Client: The target is a DinB superfamily protein from an unclassified Streptomyces: MAGETVGVEGTDARSGERVDPEVSVLREALRAQRAHVLGALEGLGEEELRRGVLPSGWSCLGLLRHLALDVERFWFRGVLAADPEVVAAVTGTKAGDDAWRPAPGDTGESLRALYRAEAARADAVLAGLGAAEPPAWWPGELFGSYRLHTVREVLVHALTETACHAGHADAVRELLDGRQWLVLDG

The starting minibinder is: SLTKDELYDEFVQFAVDAKRNGHFLSDEDFKAAIDSRFEEFEENGLDVDPEMINKIKFFLRVMFGQPV

In silico complex, binder last:
């Protein structure tokens, strides 16, 4: 009842560093959805991961790449942390860079590794942030006059999108081999 | 008449408002409407800057999670 942190043991609370309770709740929900995505795709072979089973044509490999680059890297390393490499890449993005499209060398192993790496970096970004803090960087040309104003809003956006894609992964998994993912951690 | 930047801003505001109001659980109808507008630019031979096309696609990927 009195836990301001969501962690059980070995967390930031154990190290003596306080974590904003609101950030902790949202981060743990996001972690659960990342785990859902990875679990829903577990055991699929390379051909299945590349297959476009829906009329929209995207593949599970593309989904993993999109989540790594457009969700984890863009919103956390870019928007929340203003990582110079990410900012430079976003402001210099070229016509052919579609995150949903796997590169020829991409594999299930490499894209799962990329997604996990970007997620870990995103968690590191969050470790020092409060929910009400503004983003360190905002790409105004991309969004016109629209803005997200707080870490909270960015976290809610990333959580909502990841959860939606977990549902997409569930549906595609069932179409591919009939297996269903039943996850009750909301 | 509106400038290209003003039209883009109106597009962004429309898209965000539609998503925020939550009426499109699958986003199928919303995606279809965006695809139709993109085709209209190409079919009419309007001078659609490749940079504008890429900006729209990037916006859709990061804000809506849409494959394009």
């Amino acid at each position: 009842m009195a836990g301001e942190t969501v962690g059980v043991e070995g967390t930031d609370a154990r190290s003596g560093e306080r974590v904003d309770p609101e950030v902790s709740v949202l981060r743990e929900a996001l972690r659960a959805q990342r785990a859902h995505v990875l679990g829903a795709l577990e055991g699929l072979g390379e051909e299945e991961l590349r297959r476009g089973v829906l009329p929209s044509g995207w593949s599970c490999l593309g989904l993993l790449r999109h989540l790594a680059l457009d969700v984890e890297r863009f919103w956390f390393r870019g928007v929340l942390a203003a990582d110079p490499e990410v900012v430079a890449a976003v402001t210099g993005t070229k016509a052919g860079d579609d995150a949903w499209r796997p590169a020829p060398g991409d594999t299930g192993e490499s894209l799962r590794a990329l997604y996990r790496a970007e997620a870990a970096r995103a968690d590191a970004v969050l470790a020092g942030l409060g929910a009400a803090e503004p983003p360190a960087w905002w790409p105004g040309e991309l969004f016109g006059s629209y803005r997200l104003h707080t870490v909270r809003e960015v976290l809610v956006h990333a959580l909502t999108e990841t959860a939606c894609h977990a549902g997409h992964a569930d549906a595609v998994r069932e179409l591919l081999d009939g297996r269903q993912w039943l996850v009750l951690d909301g | 008449s509106l400038t290209k930047d003003e039209l883009y801003d109106e597009f962004v505001q429309f898209a965000v408002d539609a998503k925020r109001n939550g009426h499109f659980l699958s986003d199928e109808d919303f995606k279809a409407a965006i695809d139709s507008r993109f085709e209209e630019f190409e079919e009419n031979g309007l001078d659609v800057d490749p940079e504008m096309i890429n900006k729209i696609k990037f916006f859709l990927r990061v804000m809506f999670g849409q494959p394009v």

Consultant: Every structure and binding effect here is a computed prediction, plausible but not measured.

Client: What do the binder substitutions Y8R, F58Y and P67F do in the first trial?

Consultant: On the target, the original tyrosine hydrogen-bonds to Leu142's backbone, the phenylalanine meets Phe74, Val90 and Leu142, and the proline lies against Trp58 and Trp100. The variant is predicted to bind worse, so the start remains the incumbent. Binder positions 58 and 67 keep their partners, but Arg8 loses target Leu142, a possible cause.

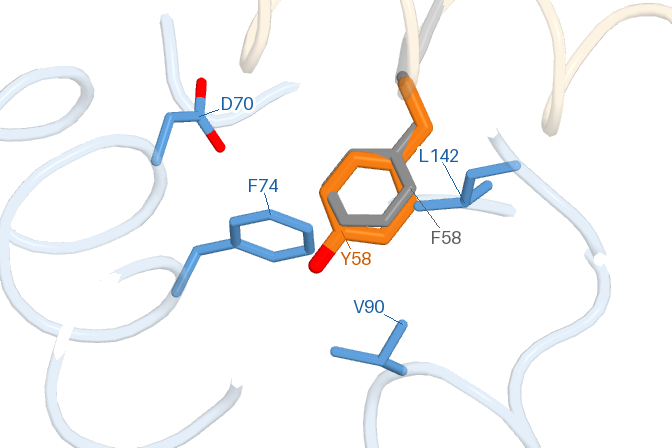
F58Y, with the old side chain gray, the new one orange, and target Phe74, Val90 and Leu142 blue. Each close-up shows one of several predicted models, with close polar atoms joined by dashes; only those that persist from model to model count as bonds in the text.

Client: What about D9G, Q13S and F59W?

Consultant: Binder Asp9 and Gln13 hydrogen-bond to target Ser145, while Phe59 rests on target Leu142 and Phe143. The set is predicted to be very damaging. The new serine preserves bonding to Ser145 and the tryptophan stays against Phe143, but glycine gives up the aspartate's bonds and may also loosen the first helix.

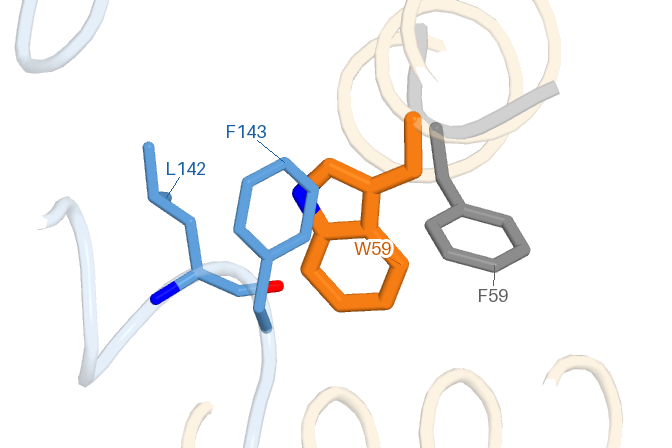
F59W beside target Leu142 and Phe143.

Client: And D17A, F58L and Q66R?

Consultant: Binder Asp17 has no lasting target contact, Phe58 covers a hydrophobic patch, and Gln66's backbone bonds to target Trp100. These substitutions are predicted to be tolerated, but are not kept. Leucine retains only target Leu142, and arginine just grazes Trp100. A smaller nonpolar residue may suffice at 58, though a new backbone bond from binder Gly65 to target His165 could compensate.

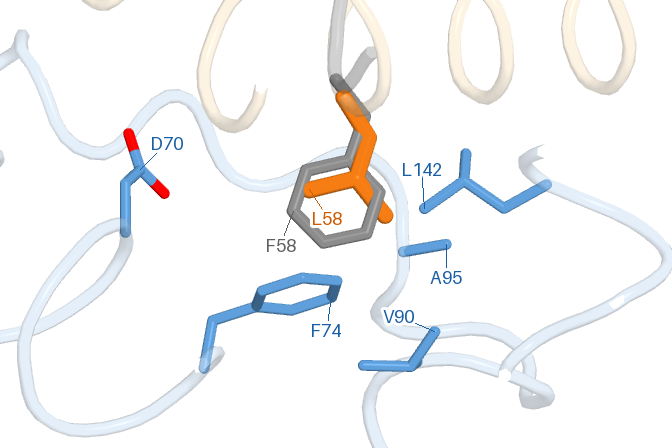
F58L with target Phe74, Val90 and Leu142.

Client: How do Y8H, V16M and V62N fare?

Consultant: Binder Tyr8 touches target Leu142, and Val16 meets target Tyr146. Binder Val62 nestles among target Asp70, Phe74, Trp75 and Phe143. This variant is predicted to bind far worse. It cannot be placed reliably, so its contacts are unknown, but polar asparagine plausibly suits that aromatic pocket poorly.

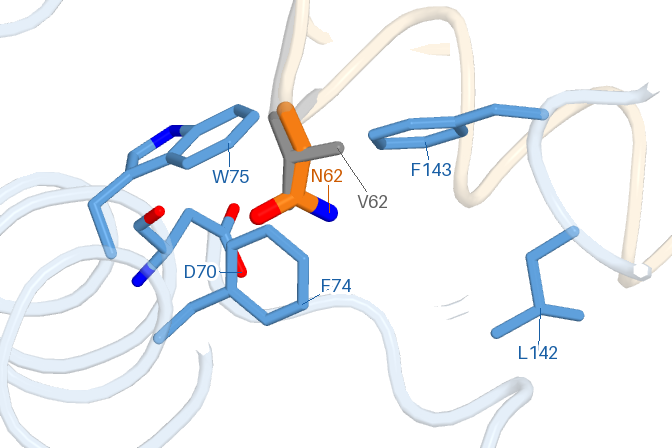
V62N among target Asp70, Phe74, Trp75 and Phe143.

Client: What happens with D17E and P67F?

Consultant: The aspartate has no steady partner, and the proline leans on target Trp58 and Trp100. The pair is predicted to be harmless, and the incumbent stays. Phenylalanine additionally reaches target Ser56 and Gly57, yet covering more of this loop apparently adds little.

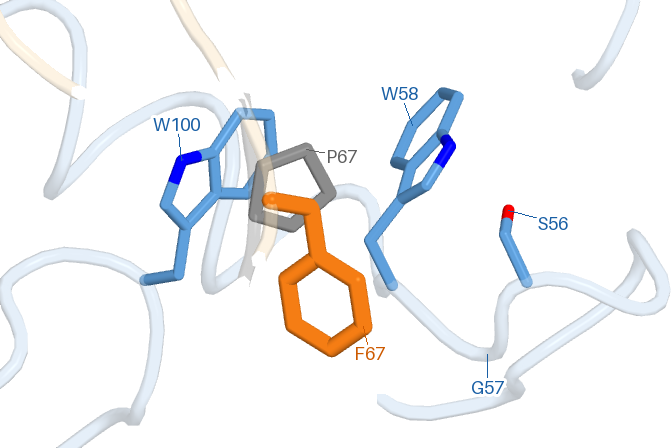
P67F with target Ser56, Gly57, Trp58 and Trp100.

Client: And Q13L with F24S?

Consultant: Binder Gln13, in the first helix, hydrogen-bonds to target Ser145, while the binder's loop residue Phe24 makes no stable contact. This design is predicted to bind better and becomes the incumbent. Leu13 now lies against target Tyr146, and binder Asp9 sits more snugly on Ser145. Nonpolar contact with the tyrosine ring may be worth more than the lost hydrogen bond, although Ser24, still off the interface, could contribute.

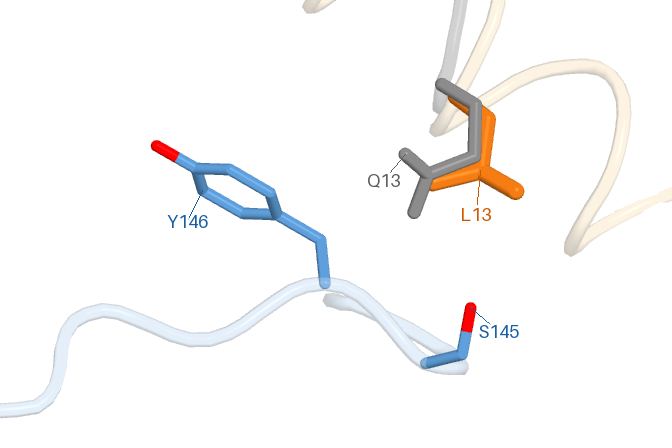
Q13L beside target Ser145 and Tyr146.

Client: What do N54A and F58L do to that incumbent?

Consultant: The asparagine touches target Ala95 and Gly96, and the phenylalanine spans target Phe74, Val90 and Leu142. Predicted binding is about unchanged, and neither is adopted. Alanine meets the target loop from Thr93 to Ala95, and leucine touches Thr93 and Leu142. Broader contact with that loop may offset losing the ring.

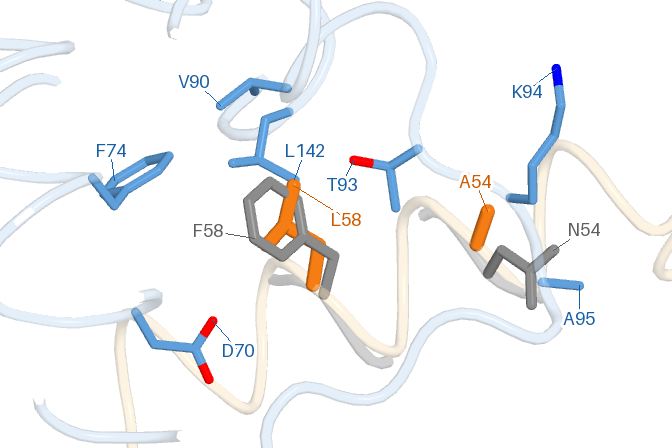
F58L and N54A with target Phe74, Thr93, Ala95 and Leu142.

Client: How about K19Y and Q66R?

Consultant: The lysine only brushes target His157, and the glutamine now only brushes target Trp100. The pair is predicted to be harmful. Tyrosine finds no steady partner, arginine stays marginal, and binder Val62 loses its packing against target Trp75. Since Q66R appears in an earlier tolerated set, suspicion leans toward K19Y.

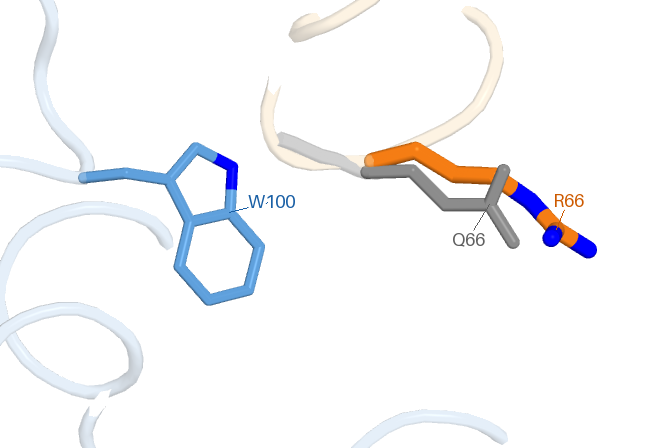
Q66R near target Trp100.

Client: Suppose K19Y comes with D27N and F58L instead?

Consultant: Binder Lys19 skims target His157, Asp27 is off the interface, and Phe58 occupies its hydrophobic patch. This variant is also predicted to bind worse. Tyrosine only grazes target His157 and Thr160, while leucine keeps just Leu142. K19Y is common to both setbacks, though its contacts do not explain why.

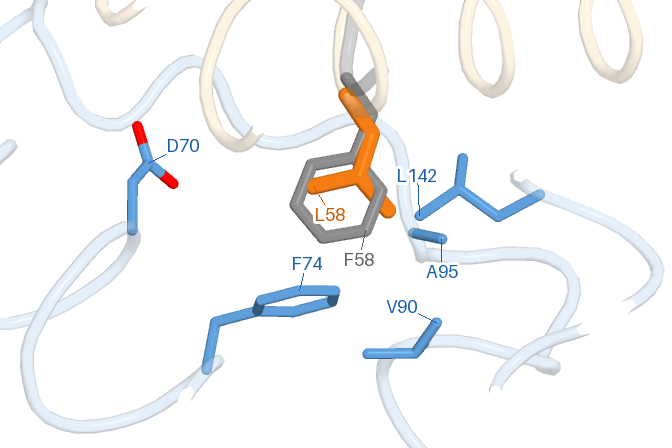
F58L alongside target Phe74, Val90 and Leu142.

Client: What of V16L, V62Y and P67F?

Consultant: On the target, the first valine meets Tyr146, the second fills the aromatic pocket, and the proline touches Trp58 and Trp100. The combination is predicted to be very harmful. Binder Leu16 and Phe67 keep those partners, but Tyr62 trades packing against target Trp75 for Leu142, and binder Phe58 loses target Phe74 and Val90. The tyrosine may be too bulky, displacing its neighbor.

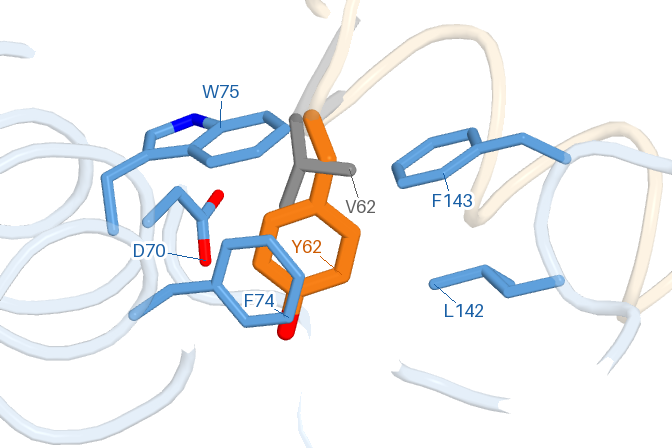
V62Y among target Phe74, Trp75, Leu142 and Phe143.

Client: And D9T with Q66R?

Consultant: Binder Asp9 sits against target Gly144 and Ser145, bonding to the serine's backbone and side chain, whereas Gln66 hardly reaches target Trp100. The result is predicted to bind far worse. Threonine loses those bonds, while arginine changes little. As with glycine earlier, this suggests that the aspartate's carboxylate anchors the binder to that loop.

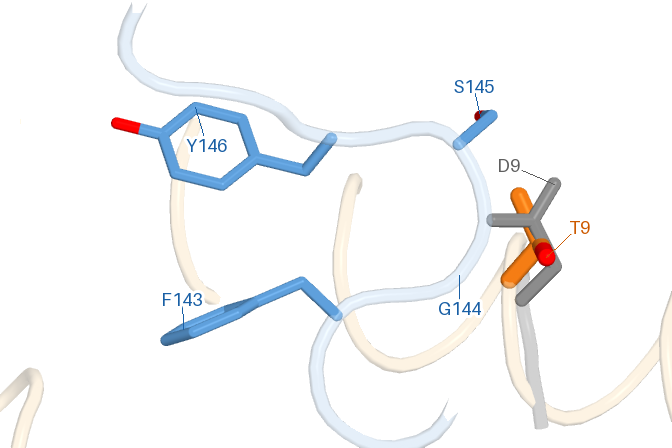
D9T beside target Gly144 and Ser145.

Client: What follows from Y8A, F58I and R61L?

Consultant: Binder Tyr8 and Phe58 both contact target Leu142. Binder Arg61 forms salt bridges with target Asp70 and Asp98, bonds to Asp97's backbone and lies against Trp100. The set is predicted to be severely damaging, and no dependable arrangement of the complex emerges. Removing a positive charge from this acidic patch is a likely cost, but cannot be separated from losing the rings.

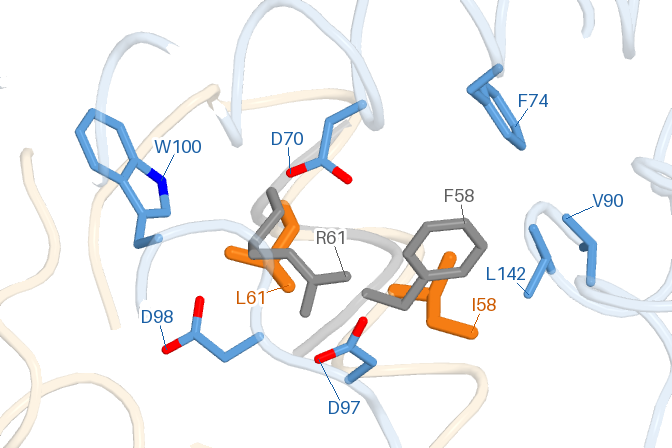
R61L and F58I with target Asp70, Phe74, Asp98 and Trp100.

Client: How do D5E, R37L and Q66R compare?

Consultant: Binder Asp5 and Arg37 have no persistent target partners, and Gln66 skirts target Trp100. Together the substitutions are predicted to be advantageous, and all enter the incumbent. Arg66 bonds to Trp100 through its backbone, and binder Met63 regains target His157, while Glu5 and Leu37 remain outside the interface. A backbone bond does not require arginine, and earlier sets with Q66R show no gain, so the cause is unclear.

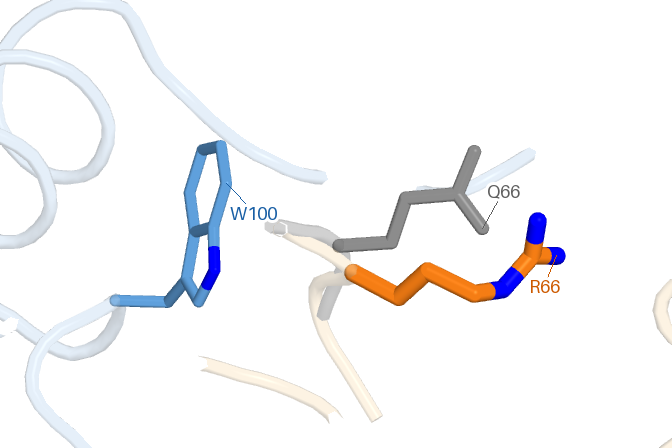
Q66R with target Trp100.

Client: And P50E, N54A and L60V?

Consultant: Of these residues in the binder's third helix, only Asn54 steadily touches the target, at Gly96. The trio is predicted to be tolerated, without replacing the incumbent. Glutamate reaches target Ala95, alanine meets Lys94 and Ala95, and valine stays uninvolved. Binder Glu51 also approaches target Glu141, so repulsion may cancel any benefit.

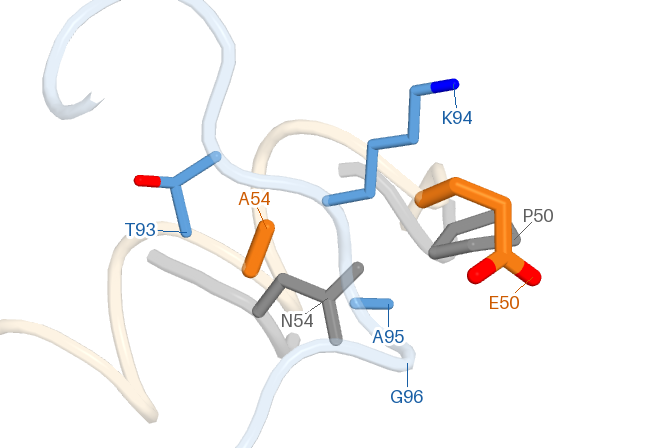
N54A and P50E near target Lys94, Ala95 and Gly96.

Client: What about D9Y, V12I and V62R?

Consultant: Binder Asp9 holds target Ser145, Val12 touches target Phe143, and Val62 sits in the aromatic pocket. This design is predicted to bind far worse. Isoleucine keeps Phe143, but tyrosine loses the Ser145 bonds. Arg62 gives up packing against target Trp75 and Phe143 and pairs with Asp70, which binder Arg61 loses. The new charge seems to compete for an existing partner.

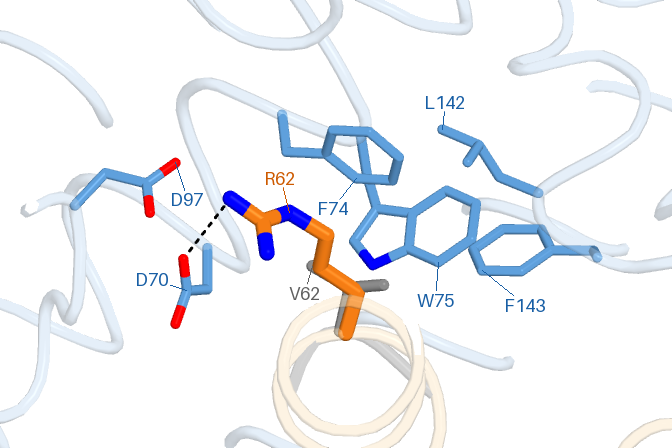
V62R among target Asp70, Phe74, Trp75 and Phe143.

Client: And F59I, F64Y and P67E?

Consultant: Binder Phe59 covers target Leu142 and Phe143, Phe64 brushes target Glu161, and Pro67 rests on target Trp58 and Trp100. The set is predicted to be very damaging. Isoleucine and tyrosine keep the same neighbors, but glutamate leaves both tryptophans and lies beside target Asp98. Exchanging nonpolar contact for charge repulsion is the likeliest explanation.

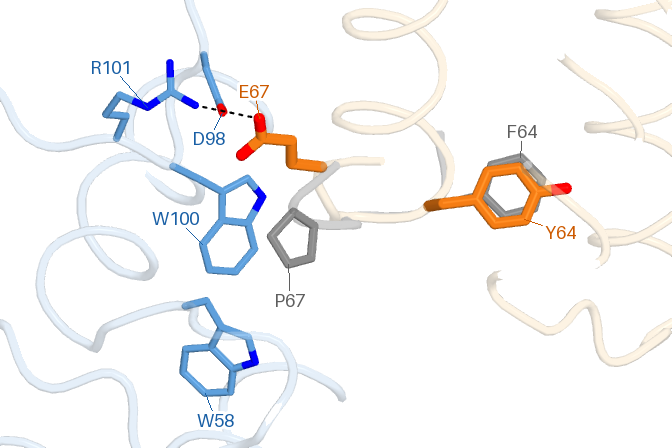
P67E and F64Y with target Trp58, Asp98 and Trp100.

Client: Which design comes out best overall?

Consultant: The one carrying D5E, Q13L, F24S, R37L and Q66R, which has a confidently modelled interface and is predicted to bind better than the start: SLTKEELYDEFVLFAVDAKRNGHSLSDEDFKAAIDSLFEEFEENGLDVDPEMINKIKFFLRVMFGRPV

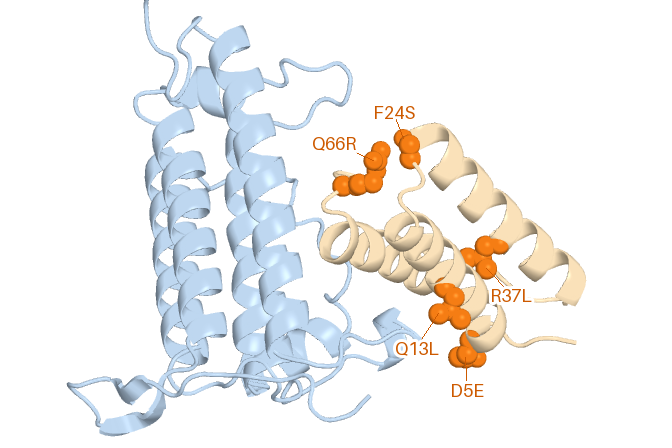
The final complex, with the target pale blue, the binder pale orange and side chains that differ from the start as orange spheres.

Client: So what does this target want from a binder?

Consultant: The predictions favor a hydrophobic core with specific polar anchors. Compact Val62 fits the target's aromatic pocket, while binder Tyr8, Val12, Phe58, Phe59 and Met63 cover the surface around target Leu142 and Phe143, with leucine sometimes tolerated at 58. Nonpolar Leu13 and Val16 suit target Tyr146, and proline or phenylalanine at 67 suits target Trp58 and Trp100. The anchors appear to be Asp9, accepting hydrogen bonds from target Ser145, and Arg61, pairing with target Asp70.

The predictions disfavor replacing those anchors, polar or bulky residues at 62, negative charge at 67, and probably tyrosine at 19 or losing Tyr8. Because every trial combines substitutions, each of these preferences remains an inference.